The surface this binder covers is a stretch of beta strands, with an adjoining loop, on a PaaI family thioesterase from Alphaproteobacteria. It mixes nonpolar side chains with polar and charged ones.

The target sequence is: MIATALDRIPMPPVAKLLGWRVVDARPQEGWIRIVFDGKQDFCNPAGFVQGGMLSAMLDDTMGPAVFVMTEGRLFTTTITMNVNFLAPARPGPITGEATVTQLGKTIAFVEGRLTAAEGTLLATATSSIRLVEAAQALR

The binder, a helical minibinder of 63 residues, starts as: SAFIASLTEEEAREFLAELVEDYVETPPKSKKNRKALAAVILEVAEEHGIPLGNFRYYLEAQQ

Every structure here, and every gain, loss or tie, is computed rather than measured. Each step edits the best design so far, initially the starting design, which the prediction cannot place reliably on the target.

Q: The binder's N33, in helix 3, has no dependable contacts yet. Is N to A at position 33 predicted to weaken binding?

A: Yes, so the edit is dropped. The variant's placement is also uncertain, and no contact explains the loss.

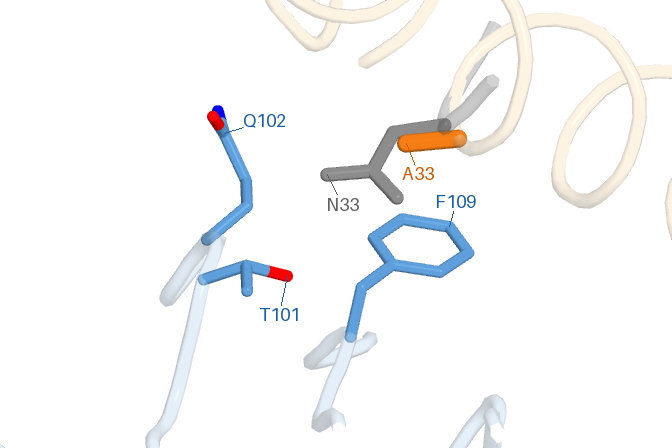
N to A at position 33 near target T101, Q102 and F109, with the old side chain gray, the new one orange and target residues blue. These views use one predicted model apiece and draw its polar contacts as dashes; a bond that most other predictions lack is treated as absent in the text.

Q: The binder's K32, also in helix 3, has no known partner. What is the expected outcome of K to E at position 32?

A: Probably unchanged binding. The charge reversal leaves the placement unresolved, and lysine stays.

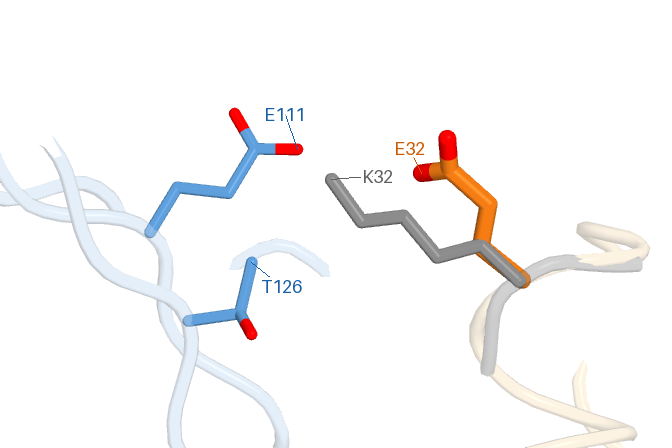
K to E at position 32, with target E111 and T126.

Q: The binder's S1, in the opening loop, has no established contacts. With S to N at position 1, would the modelled complex be more or less stable?

A: Less stable, so serine stays. Without a trustworthy structure, the cause is unclear.

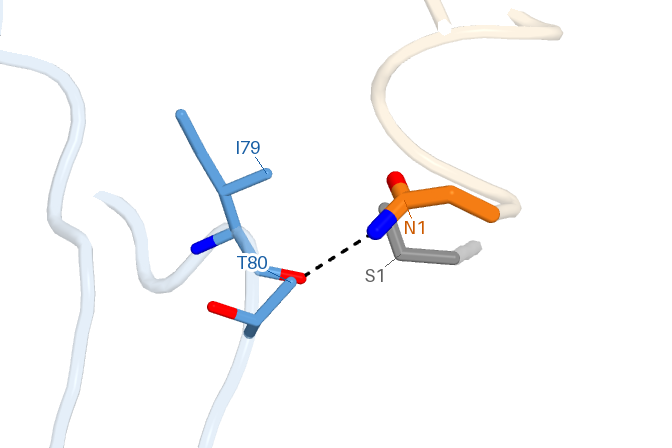
S to N at position 1, with target I79 and T80.

Q: Neither E18, in binder helix 2, nor K29, in a binder loop, has known contacts. Would E to W at position 18 with K to R at position 29 give a better binder?

A: No, a worse one is predicted, and both edits are dropped. The placement remains uncertain, and neither edit can be singled out.

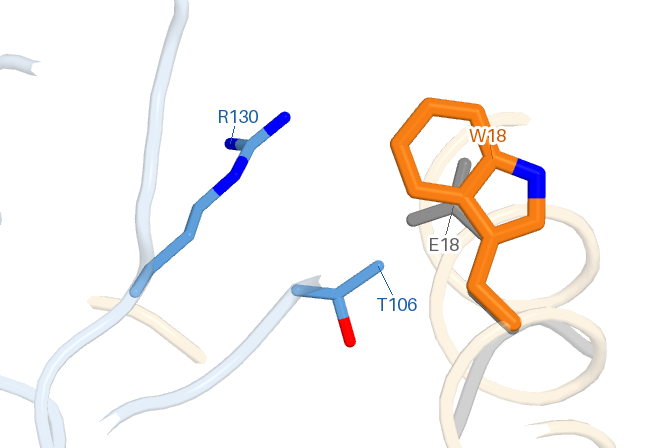
E to W at position 18, with target T106 and R130.

Q: The binder's D22, in helix 2, has no defined partner. True or false: D to E at position 22 is predicted to favor binding.

A: True, and the edit is kept. The binder now takes a well-defined position. E22 lies against the target's G104 and K105, hydrogen bonding to the backbone of K105 and T106 and to the T106 side chain. The extra methylene probably lets the carboxylate reach this loop.

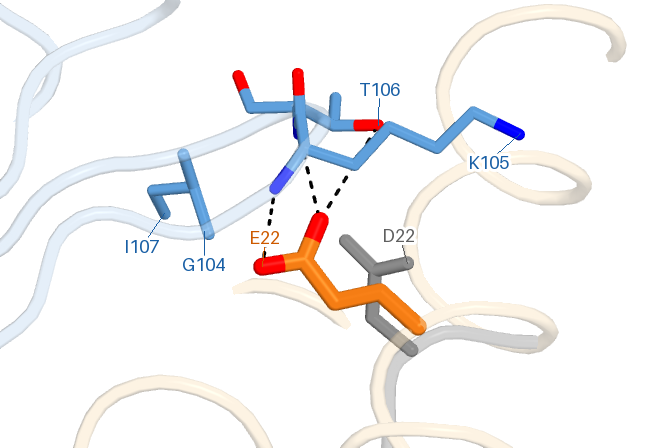
D to E at position 22, with target G104, K105, T106 and I107.

Q: The binder's N33 now hydrogen bonds to target T101 and rests on F109. Does N to D at position 33 do anything to predicted binding?

A: Yes, it strengthens it, and is carried forward. D33 keeps the same contacts. A charged group of similar shape may accept the threonine's hydrogen bond more strongly.

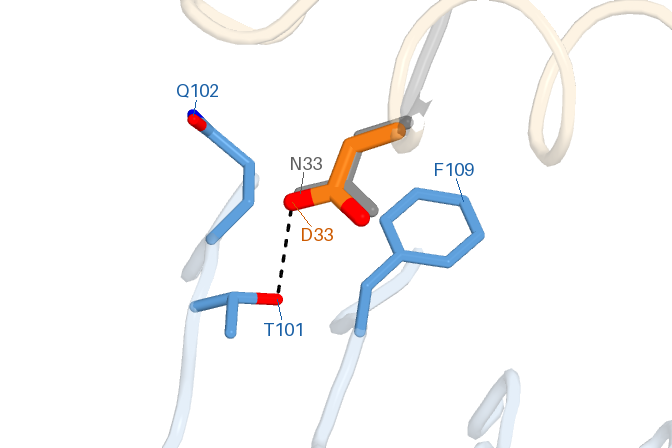
N to D at position 33, with target T101, Q102 and F109.

Q: The binder's L19, in helix 2, touches target I107. Is L to F at position 19 predicted to weaken binding?

A: Yes, greatly, so leucine stays. The binder loses its defined placement, perhaps because the ring fits poorly in leucine's space.

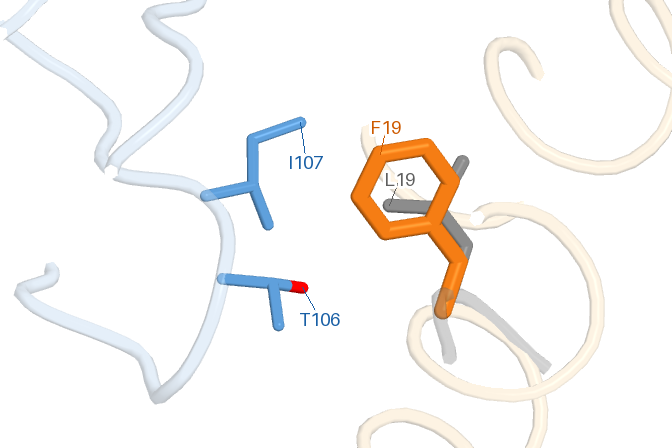
L to F at position 19, with target T106 and I107.

Q: In binder helix 3, D33 contacts target T101 and F109, while V40 sits against I79 and I107. What is expected from D to E at position 33 with V to L at position 40?

A: Probably much diminished binding, and the pair is discarded. No reliable arrangement survives. Both side chains grow and could crowd the strands, but their effects cannot be separated.

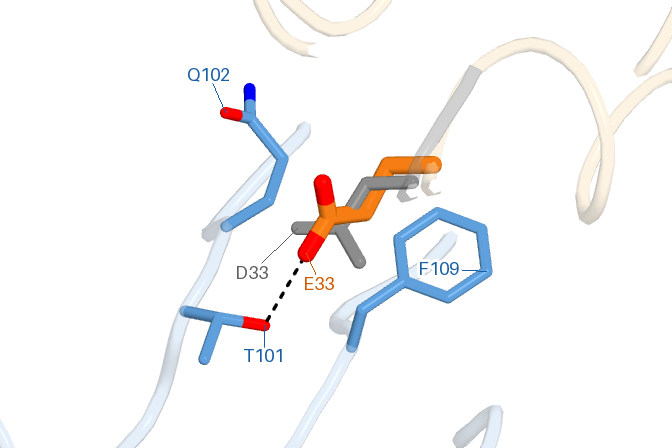
D to E at position 33, with target T101, Q102 and F109.

Q: The binder's F3, in helix 1, lies on target T77, I79 and R130, and its E18 touches T106. With F to E at position 3 and E to N at position 18, would the modelled complex be more or less stable?

A: Far less stable, with no clear placement, so neither is kept. Trading a well-packed ring for a charge could be costly, but the edit at position 18 might suffice alone.

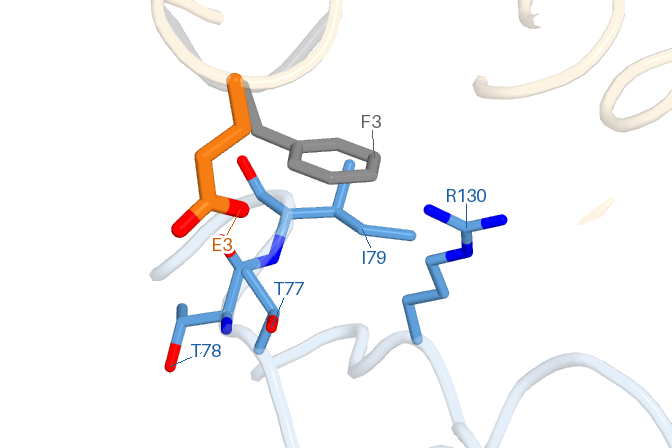
F to E at position 3, laid onto the earlier design's pose, with target T77, T78, I79 and R130.

Q: The binder's E18 still touches target T106. Would E to R at position 18, by itself, give a better binder?

A: No, a far worse one is predicted, and it is dropped. The placement becomes unreliable. Arginine's bulk or its opposite charge could be responsible.

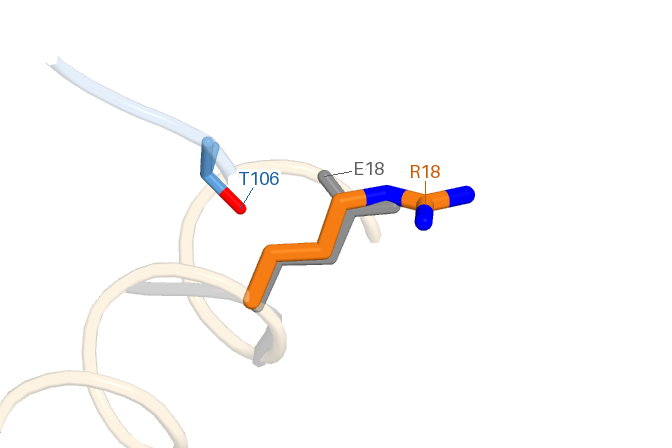
E to R at position 18, laid onto the earlier design's pose, with target T106.

Q: True or false: E to K at position 18, again beside target T106, is predicted to favor binding.

A: False; it strongly disfavors it, and is dropped. This slimmer positive side chain also unsettles the binder, pointing toward charge over bulk.

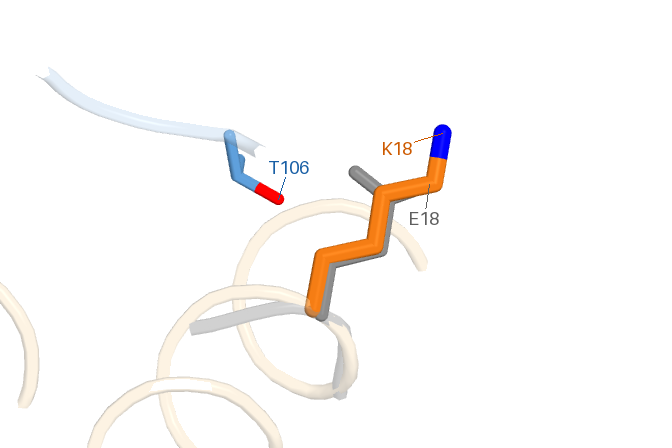
E to K at position 18, laid onto the earlier design's pose, with target T106.

Q: Does E to Q at position 18, at that same contact with target T106, do anything to predicted binding?

A: Yes, it weakens it greatly, so glutamate stays. The defined placement vanishes although glutamine has nearly the same shape. The negative charge itself seems to matter, which the T106 contact alone does not explain.

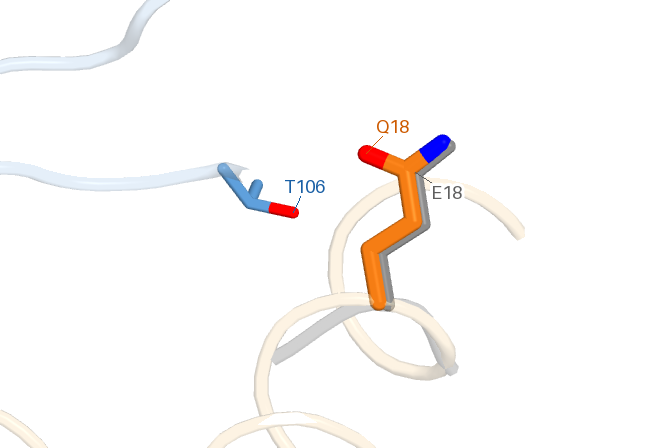
E to Q at position 18, laid onto the earlier design's pose, with target T106.

Q: The binder's L37, in helix 3, nestles against target I107 and F109. Is L to F at position 37 predicted to weaken binding?

A: No, it strengthens it, and joins the best design so far. F37 keeps both partners, and the binder's E22 now also presses against T106. The broader ring probably covers this nonpolar patch more fully.

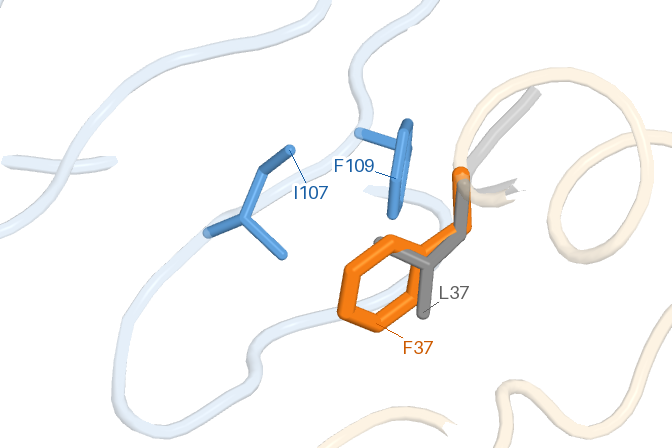
L to F at position 37, with target I107 and F109.

Q: The binder's A2, in helix 1, makes no lasting target contact, and its E43, in helix 3, only grazes T80. What is expected from A to S at position 2 with E to D at position 43?

A: Probably improved binding, and both are kept. Neither new residue steadily touches the target, and the binder's L19 loses a contact with T106. The contacts do not explain the gain, and neither edit can take sole credit.

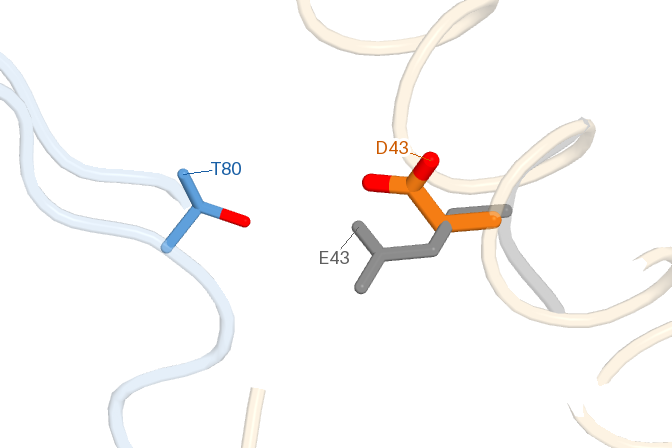
E to D at position 43, with target T80.

Q: The binder's E22 lies along target G104, K105 and T106, hydrogen bonding to that loop. With E to L at position 22, would the modelled complex be more or less stable?

A: Far less stable, so glutamate stays. The binder can no longer be placed reliably. Leucine's side chain cannot hydrogen bond, so a likely anchor is gone.

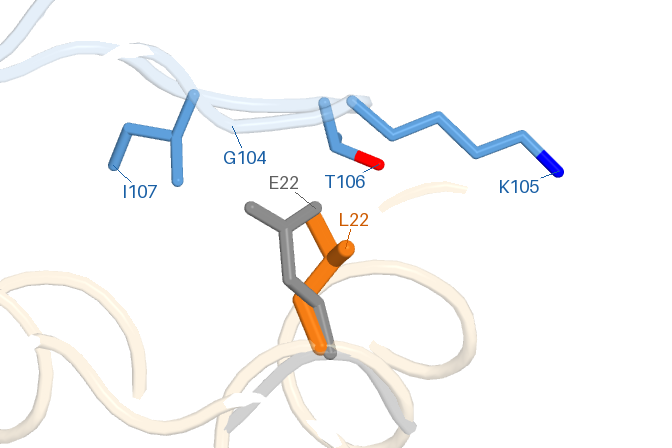
E to L at position 22, laid onto the earlier design's pose, with target G104, K105, T106 and I107.

Q: The binder's L19 still touches target I107. Would L to F at position 19 give a better binder now that F37, S2 and D43 are present?

A: No, a worse one is predicted, though less drastically than before, and leucine stays. F19 touches target I79, T106 and R130 instead of I107. The binder's F15 loses I79 and T106, while its E18 gains a salt bridge to R130. The ring apparently displaces a useful neighbor.

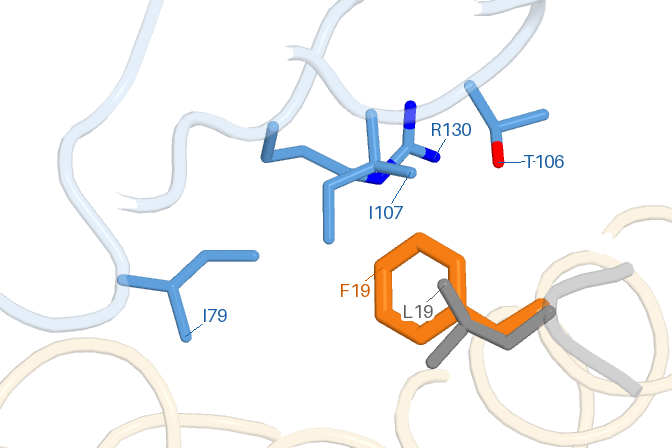
L to F at position 19, with target I79, T106, I107 and R130.

Q: The binder's K32 now forms a salt bridge with target E111. True or false: K to E at position 32 is predicted to favor binding.

A: False; binding is about the same, and lysine stays. E32 has no lasting target contact, so the salt bridge seems to add little, perhaps because water competes for it.

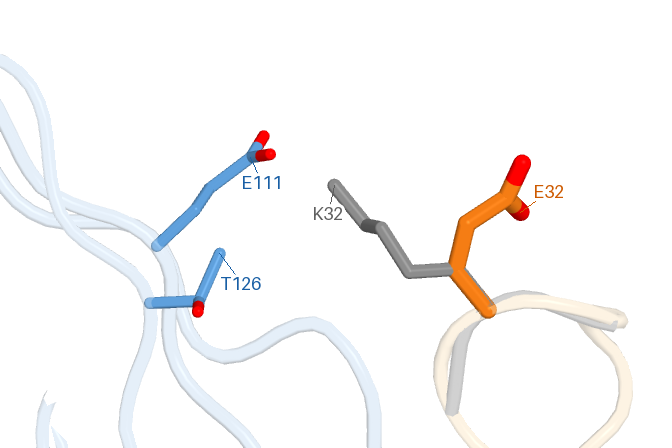
K to E at position 32, with target E111 and T126.

The overall best design carries S2, E22, D33, F37 and D43. It is predicted to bind far better than the start, with a confidently modelled interface.

Its sequence is: SSFIASLTEEEAREFLAELVEEYVETPPKSKKDRKAFAAVILDVAEEHGIPLGNFRYYLEAQQ

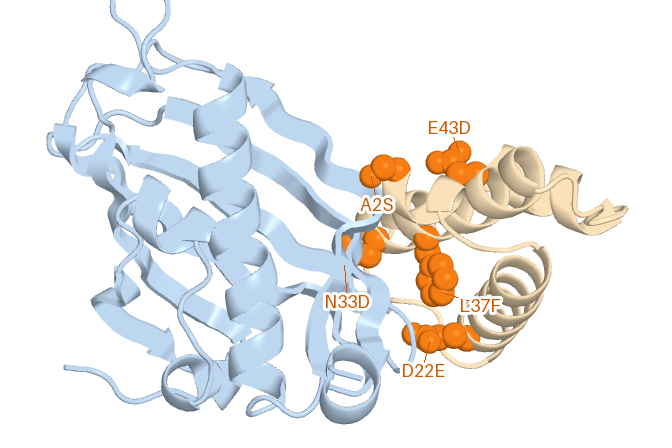
The final complex, with the target pale blue, the binder pale orange and side chains that differ from the start as orange spheres.

The predictions favor a binder that grips the target's G104 to T106 loop with a glutamate at position 22, since the shorter aspartate and nonpolar leucine both do worse. They favor aspartate at position 33, facing target T101, and phenylalanine at position 37, over I107 and F109. Nonpolar binder residues complete the cover: F3, I4 and F15 on target I79, L19 on I107, V40 on both, and P28 and A36 on F109. The binder's S1 hydrogen bonds to the I79 backbone.

The predictions argue against removing the negative charge at binder position 18 or placing phenylalanine at 19. Glutamate at 3 or 33 and leucine at 40 are suspect, though tested only in pairs. The charge at binder position 32 appears to matter little.